Student: The target is a SUI1 domain-containing protein: MPPQQQTAYLHRESGGRGGKVVSVVKNLILTEEDMKALAKKLKQECGTGGTVKDGMIEIQGEHRQRMAEVLRKLGYKVKIAGG

The starting antibody Fv is: VH: EVQLVESGGGLVQPGGSLRLSCAASGFIFSINDMNWVRQAPGKGLEWVGEIGDKVKSGTTHYAESVKGRFTISRDDSKNSLYLQMNSLKTEDTAVYYCARLGEAYQDDDEPYEYGQPWGQGTTVTVSS VL: DIVMTQTPLSLSVTPGQPASISCKSSQSLVDDAGVNKLNWVLQKPGQSPQRLIYEASNRASGVPDRFSGSGSGTDFTLKISRVEAEDVGVYYCMQSYGDRTFGQGTKLEIK

Co-folded model of the target and the binder:
Amino acid sequence: MPPQQQTAYLHRESGGRGGKVVSVVKNLILTEEDMKALAKKLKQECGTGGTVKDGMIEIQGEHRQRMAEVLRKLGYKVKIAGG
Amino acid sequence: EVQLVESGGGLVQPGGSLRLSCAASGFIFSINDMNWVRQAPGKGLEWVGEIGDKVKSGTTHYAESVKGRFTISRDDSKNSLYLQMNSLKTEDTAVYYCARLGEAYQDDDEPYEYGQPWGQGTTVTVSS
Amino acid sequence: DIVMTQTPLSLSVTPGQPASISCKSSQSLVDDAGVNKLNWVLQKPGQSPQRLIYEASNRASGVPDRFSGSGSGTDFTLKISRVEAEDVGVYYCMQSYGDRTFGQGTKLEIK
Repeated sequence: MPPQQQTAYLHRESGGRGGKVVSVVKNLILTEEDMKALAKKLKQECGTGGTVKDGMIEIQGEHRQRMAEVLRKLGYKVKIAGG
Repeated sequence: EVQLVESGGGLVQPGGSLRLSCAASGFIFSINDMNWVRQAPGKGLEWVGEIGDKVKSGTTHYAESVKGRFTISRDDSKNSLYLQMNSLKTEDTAVYYCARLGEAYQDDDEPYEYGQPWGQGTTVTVSS
Repeated sequence: DIVMTQTPLSLSVTPGQPASISCKSSQSLVDDAGVNKLNWVLQKPGQSPQRLIYEASNRASGVPDRFSGSGSGTDFTLKISRVEAEDVGVYYCMQSYGDRTFGQGTKLEIK
């Protein structure tokens, strides 16, 4: 699905039980290849590690604002969840 | 508008079983963790458990008081959350709330997408 | 489990006067990004609970600015600068650092 036709949701998660903070991109409709390419770009722009899990992208640390900038430049609508 | 509506409460004898449902609307259910919280008559709020979203593969967590007796499940295709309660005790008598206890969104143009994430509650009475 | 202890458990306030509620946790609620995972929830008589404060000090949408939260680590405070009749109810702190737990609640009444 083209970026302009989908909304990316950025969540802040702590591993759910006091674990390390991660920034997660949810609600993406991309091929596996495009998902990996986007994950690589987000890791590069945030200067940190990350992974793709179950069609979502996890980036280590708190980076939702920077990730939103990158995604918006790529044409996604973006909503940033929670403080 | 965000809504959570619980149903399935009722009167049940000790040792019995009951299944609660929660219908969600107005938000993307599959990407949110969901919670059950209960309140016994005249008492405070007690967290019952949580089921994770797709990232967490629907992993569940439970309060010690209900472990082994209660099971949380979800059906993302129906935007529904469930609580299966087995081996009920009189101490389980409470109003049961379905809630999205995640963080509030801070969005410049959509301040109410997550609204207030608690339902109205459904009453379970466990009594002989 | 993280134990949440509220004081006082009951508070009677003359309208227009301030109120303060303390919440202490059995361990730090600060995550590795420096965020305090502490919430304040109000349950008005006959109503479902509603969130007032998240991350210790941020007001939820629609919450009047007479409510303020402060504190960090293990010690947190909710303040109401001028209590109004509509503020009656039970106030709970809730931690979201781990498996969620609530304080015992503080019942606020108008005298």

Tutor: Every structure and outcome here is a model's prediction, and none is an experimental measurement.

Student: Would the swaps H:V55S and H:E103Y hurt how this binder sticks to the target?

Tutor: No, they are predicted to help. Numbering runs sequentially along each chain, with H: and L: marking the binder's heavy and light chains and target residues left unprefixed. In CDR-H2, H:Ser55 keeps valine's contact with Met56 and adds a backbone hydrogen bond to Lys53. In CDR-H3, H:Glu103 rests against Gly82, whereas H:Tyr103 lies against His11 and hydrogen-bonds to Glu13. Either swap could be responsible. Both enter the reference, the best design so far, on which each trial builds.

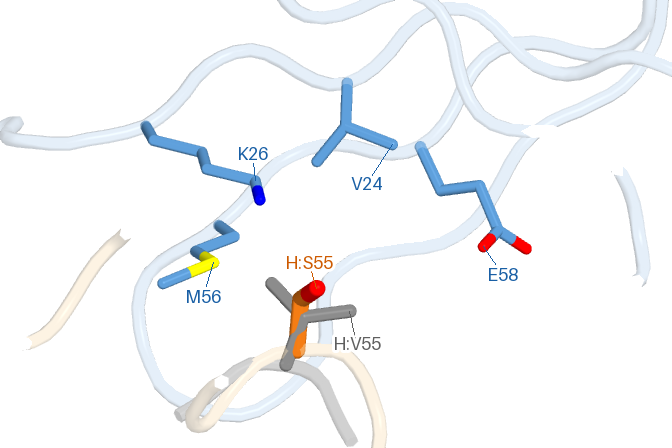
H:V55S is shown with the old side chain gray, the new one orange, and target Val24, Lys26, Met56 and Glu58 blue. Here and below, any dashes link polar atoms that lie close in one sampled model; the description keeps to bonds found in a majority of the models.

Student: Predict the consequence of H:I31N with H:D107W for target engagement.

Tutor: Probably much weaker engagement. H:Ile31 in CDR-H1 nestles against Tyr9 and Lys26, its backbone hydrogen-bonding to Lys26, while H:Asp107 in CDR-H3 only grazes Arg72, Val78 and Lys79. The variant cannot be placed reliably on the target, so lost hydrophobic packing and tryptophan's bulk are only possible causes.

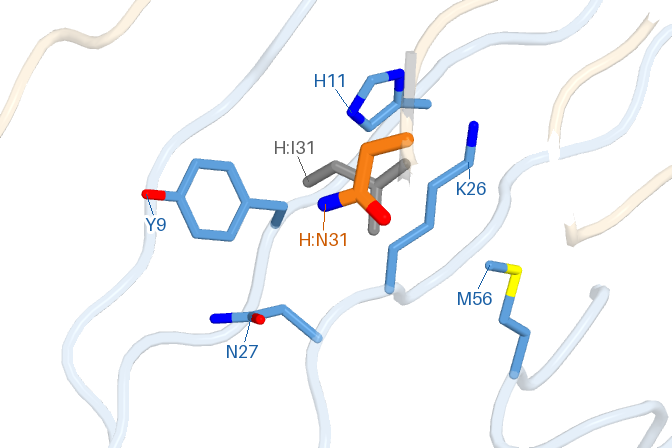
H:I31N is shown with target Tyr9, His11, Lys26, Asn27 and Met56.

Student: Is the variant with H:I31L and H:S55V predicted to bind more strongly?

Tutor: No, it is predicted to bind far more weakly. Leucine is hydrophobic too, but its different branching may fit Tyr9 and Lys26 poorly, and H:Val55 undoes an accepted swap. Without a trustworthy modelled complex, the cause stays open.

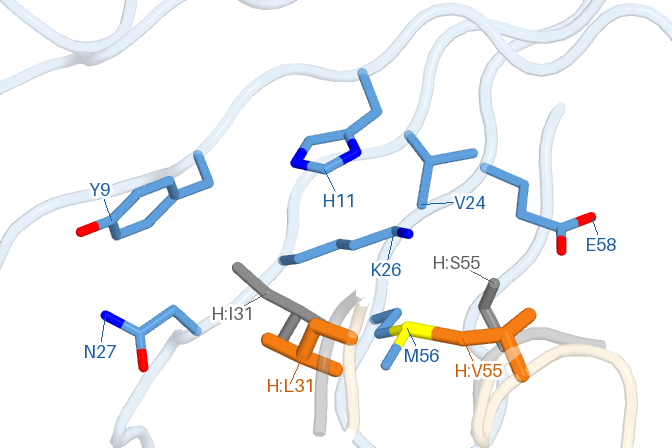
H:I31L and H:S55V appear with target Tyr9, His11, Val24, Lys26, Asn27, Met56 and Glu58.

Student: If H:I31V and L:D99S were made, would binding suffer?

Tutor: Yes, predicted binding suffers badly. Valine shortens the side chain facing Tyr9 and Lys26, and serine removes the charge with which L:Asp99, in CDR-L3, forms a salt bridge to Arg17. Again no dependable structure emerges, and the two effects cannot be separated.

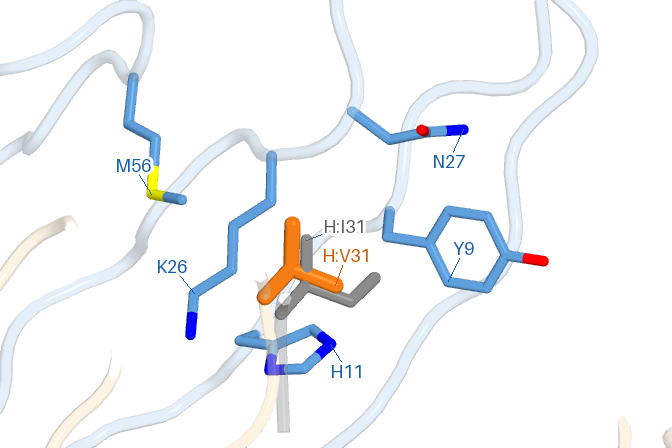
H:I31V is shown with target Tyr9, His11, Lys26, Asn27 and Met56.

Student: Imagine a version differing from the reference only by H:N32Y. How would its affinity compare?

Tutor: Higher predicted affinity, so this becomes the reference. H:Asn32 in CDR-H1 hardly reaches His11, while tyrosine settles against it, and H:Tyr105 gains contact with Lys79. An aromatic ring plausibly gives the histidine a broader surface to rest on.

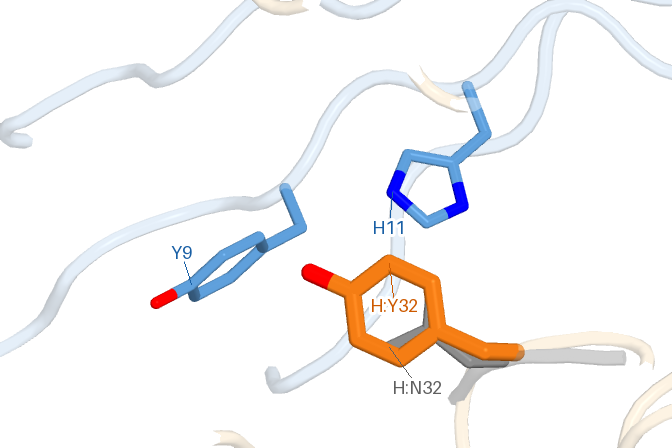
H:N32Y appears beside target Tyr9 and His11.

Student: Would H:Y105I with L:D31Y hurt binding?

Tutor: Yes, it's predicted to hurt severely. H:Tyr105 in CDR-H3 spans Tyr9, His11, Lys79, Ile80 and Ala81 and hydrogen-bonds to His11; isoleucine merely brushes Ile80 and Ala81. In CDR-L1, L:Tyr31 gains hydrogen bonds to Ser14 and the Gly18 backbone but gives up aspartate's salt bridge with Arg12. Either loss could outweigh the gains.

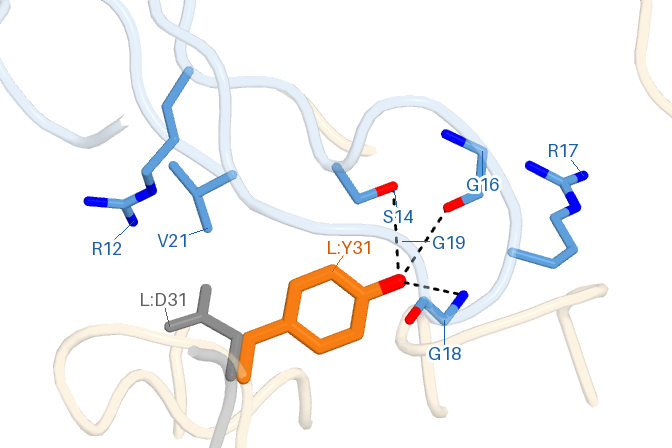
L:D31Y is shown with target Arg12, Ser14, Gly16, Arg17, Gly18, Gly19 and Val21.

Student: What do H:A104E and L:D99W mean for target engagement?

Tutor: Stronger engagement is expected, and both join the reference. H:Glu104 in CDR-H3 keeps alanine's backbone hydrogen bond with Gly82. L:Trp99 trades the Arg17 salt bridge for packing against Gly16, where the lack of a side chain may let a flat ring approach. H:Glu50 and H:His61 also let go of Arg17, while L:Asp31 and L:Asp32 gain contacts with Gly19. The target's glycine-rich loop seems to settle differently, though neither swap can take sole credit.

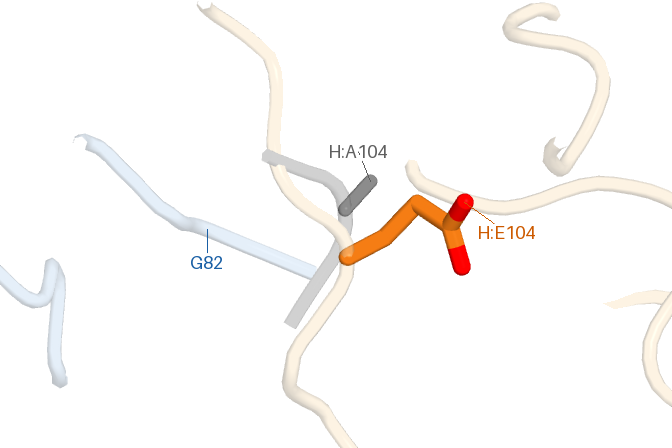
H:A104E appears beside target Gly82.

Student: Is the L:D31T variant predicted to bind more strongly?

Tutor: No, its computed binding is far weaker. Threonine still touches Gly19 and Val21 but loses aspartate's salt bridge to Arg12 and hydrogen bond to Ser14. L:Glu55 picks up a bridge to Arg12, apparently without compensating, which suggests that the placement of the negative charge matters.

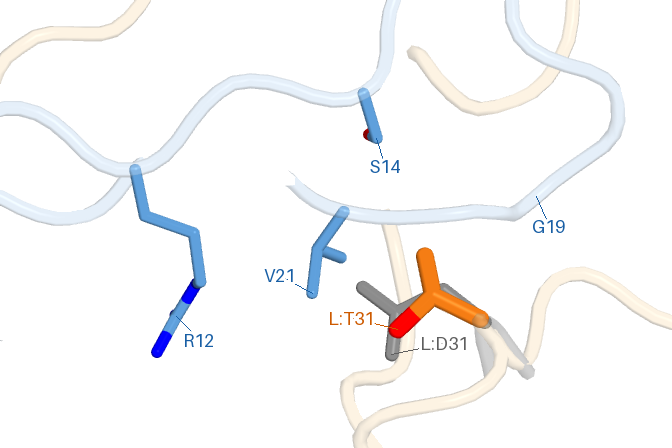
L:D31T is shown with target Arg12, Ser14, Gly19 and Val21.

Student: If L:D32I were made, would binding suffer?

Tutor: Yes, it is expected to. This CDR-L1 position keeps its backbone hydrogen bond with Gly19, and isoleucine adds packing against Lys20 and Val21. However, L:Asp31 loses its hold on Ser14, and L:Tyr97 its hydrogen bond to the Gly18 backbone. The extra hydrophobic contact seems to cost more useful polar ones nearby.

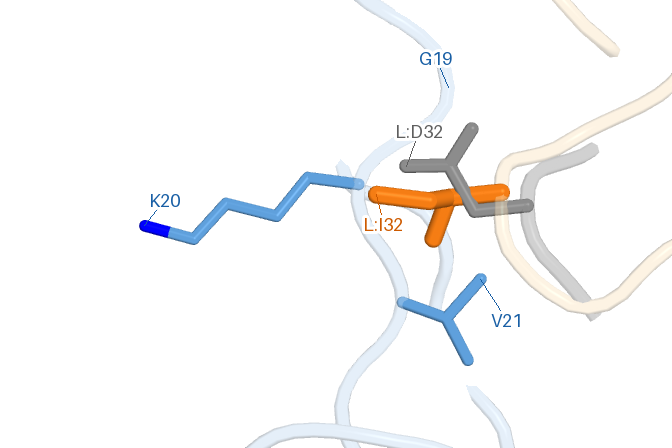
L:D32I appears with target Gly19, Lys20 and Val21.

Student: Imagine H:I31N as the only change. How would affinity compare?

Tutor: Much lower than the reference, by prediction. H:Ile31 now touches Tyr9, His11, Lys26 and Met56. Asparagine retains only the packing and backbone hydrogen bond with Lys26, and light-chain contacts with Gly83 and Gly18 also disappear. A small polar amide appears ill suited to this largely nonpolar patch.

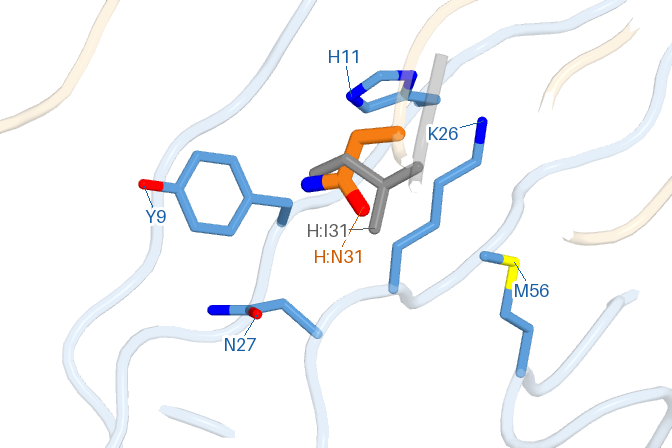
H:I31N is drawn among target Tyr9, His11, Lys26, Asn27 and Met56.

Student: Would H:I31V alone hurt how the binder sticks?

Tutor: Yes, it's predicted to hurt, though less than asparagine. Valine likewise keeps Lys26 and loses Tyr9, His11 and Met56. Staying hydrophobic probably softens the loss, but isoleucine's extra reach seems to matter too.

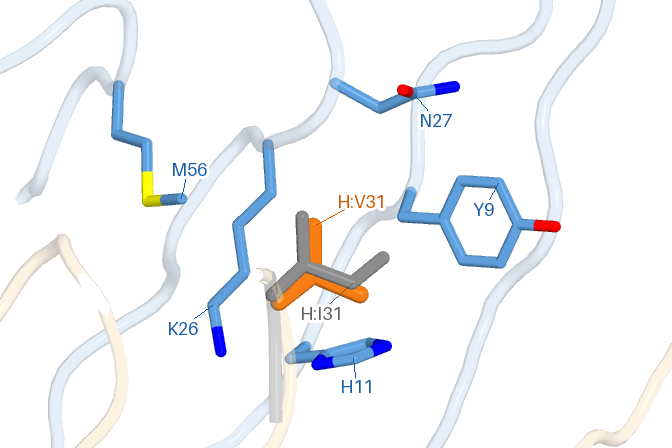
H:I31V is drawn among target Tyr9, His11, Lys26, Asn27 and Met56.

Student: Predict the consequence of H:D53S with L:N39L.

Tutor: Probably weaker engagement. H:Asp53 in CDR-H2 forms a salt bridge with Lys26 and touches Met56. Serine surrenders both, although it also removes a negative charge near Glu13. In CDR-L1, L:Asn39 just skims Gly83, and leucine makes no lasting contact. The lost bridge is the likelier cause, but this trial doesn't isolate it.

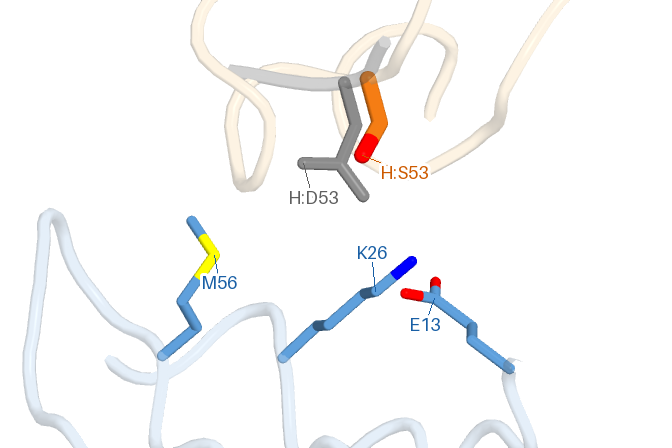
H:D53S is shown with target Glu13, Lys26 and Met56.

Student: Is the L:V35T variant predicted to bind more strongly?

Tutor: No, it is modelled as binding more weakly. L:Val35 in CDR-L1 leans on Arg12; threonine does too, and adds a hydrogen bond to it, while L:Tyr54 loses Gly83. These contacts don't clearly explain the decline. Perhaps stripping water from the hydroxyl costs more than the bond returns.

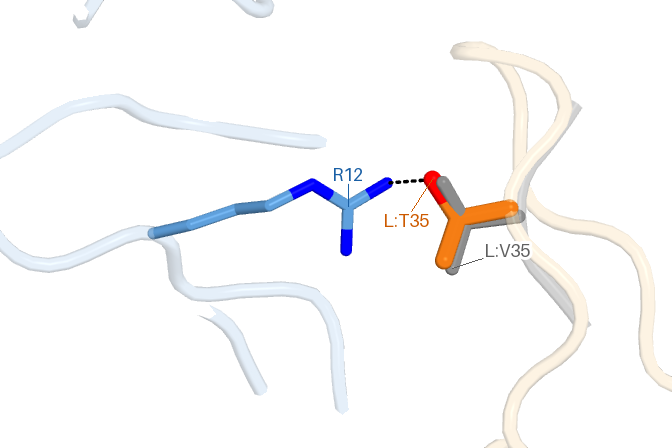
L:V35T appears beside target Arg12.

Student: If H:S30R were made, would binding suffer?

Tutor: Yes, predicted binding drops. H:Ser30 in CDR-H1 scarcely meets Met56, whereas arginine hydrogen-bonds to Asn27. Elsewhere, L:Lys37 gains a bond to Ser14 and L:Tyr54 loses Gly83. The contacts offer no clear reason, though added positive charge may be unwelcome on a site rich in lysine and arginine.

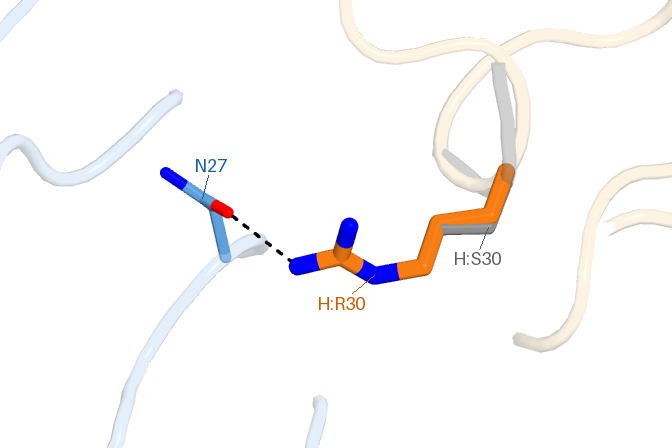
H:S30R appears beside target Asn27.

Student: Imagine the reference with only H:Y103P changed. How would its affinity compare?

Tutor: Comparable predicted affinity, so the reference stays. Proline preserves tyrosine's contact with His11 and adds Ala81 and Gly82, while H:Tyr105 loses Ile80 and L:Tyr54 loses Gly83. Gains and losses may balance, and an aromatic ring seems optional here.

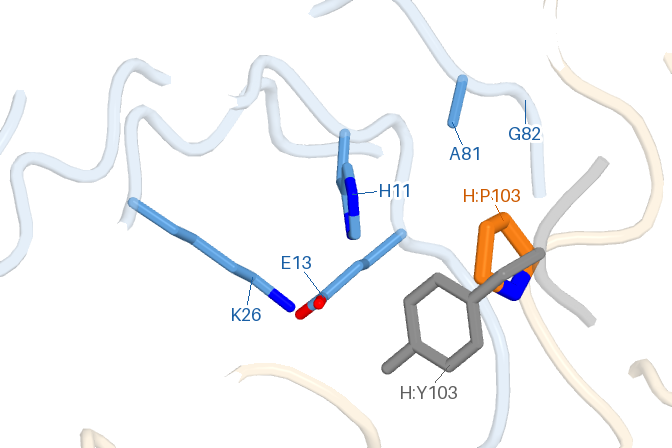
H:Y103P is shown with target His11, Glu13, Lys26, Ala81 and Gly82.

Student: Would H:K54R hurt binding?

Tutor: No, no real effect is predicted, and the swap isn't kept. H:Lys54 in CDR-H2 lies against target Asp54; arginine hydrogen-bonds to that residue's backbone and touches Met56. These long, positive side chains appear to serve about equally.

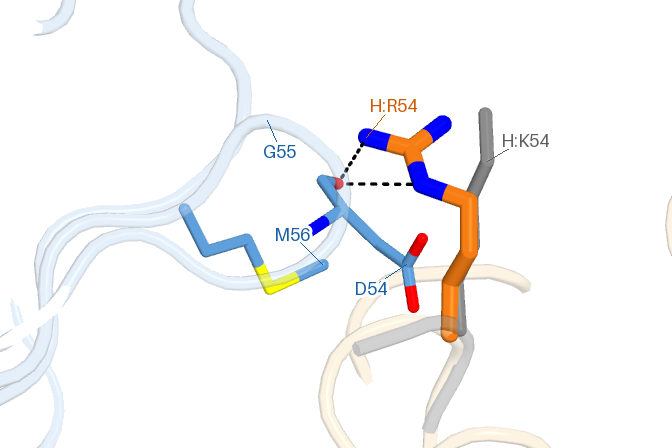
H:K54R appears with target Asp54, Gly55 and Met56.

Student: Predict the consequence of H:Y103F with H:Y112W for engagement.

Tutor: Probably no change, so the reference stands. H:Phe103 keeps the His11 contact and also meets Glu13 and Ala81, suggesting that tyrosine's hydroxyl is dispensable. Further along CDR-H3, H:Trp112 only grazes Tyr9 and Lys79, just as tyrosine does.

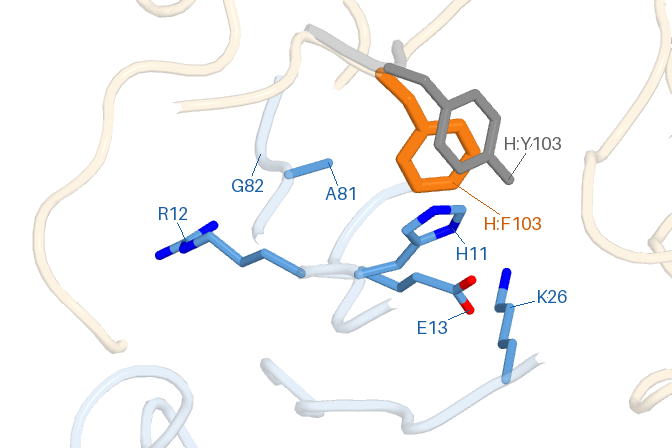
H:Y103F is shown with target His11, Arg12, Glu13, Lys26, Ala81 and Gly82.

Student: Which design comes out best overall?

Tutor: The one carrying H:N32Y, H:V55S, H:E103Y, H:A104E and L:D99W. It is predicted to bind far better than the start, with a confidently modelled interface.

Its sequence is: VH: EVQLVESGGGLVQPGGSLRLSCAASGFIFSIYDMNWVRQAPGKGLEWVGEIGDKSKSGTTHYAESVKGRFTISRDDSKNSLYLQMNSLKTEDTAVYYCARLGYEYQDDDEPYEYGQPWGQGTTVTVSS VL: DIVMTQTPLSLSVTPGQPASISCKSSQSLVDDAGVNKLNWVLQKPGQSPQRLIYEASNRASGVPDRFSGSGSGTDFTLKISRVEAEDVGVYYCMQSYGWRTFGQGTKLEIK

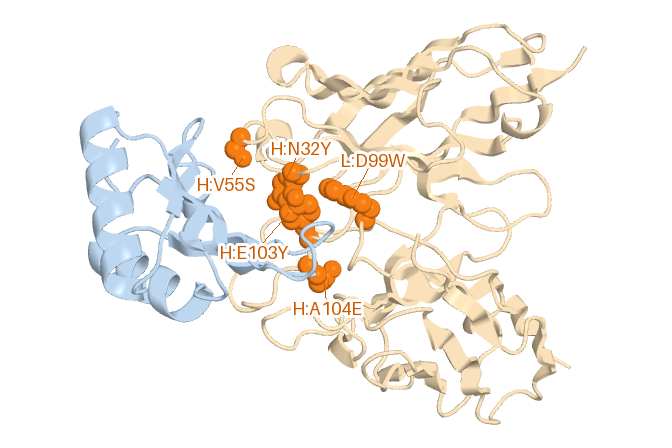
The whole final complex shows the target pale blue, the binder pale orange, and side chains that differ from the start as orange spheres.

Student: What does this target want from a binder?

Tutor: The predictions favor well-fitted hydrophobic and aromatic side chains around Tyr9 and His11: H:Ile31 especially, H:Tyr32, and probably H:Tyr105, which also covers Lys79 through Ala81. At H:103, tyrosine, phenylalanine and proline all serve against His11.

They also favor acids placed against particular basic residues, most clearly L:Asp31 at Arg12 and probably H:Asp53 at Lys26, whereas the Arg17 salt bridges appear expendable. In the best design, L:Asp32, L:Tyr97 and L:Trp99 hold the glycine-rich loop, while the CDR-H3 backbone pairs with Ile80 and Gly82.

The predictions disfavor a shorter or polar replacement for H:Ile31, losing the charge of L:Asp31, isoleucine at L:32, threonine at L:35 and arginine at H:30. Those last three swaps each add a contact yet lower predicted binding, so judge a new contact by what it costs the rest of the interface.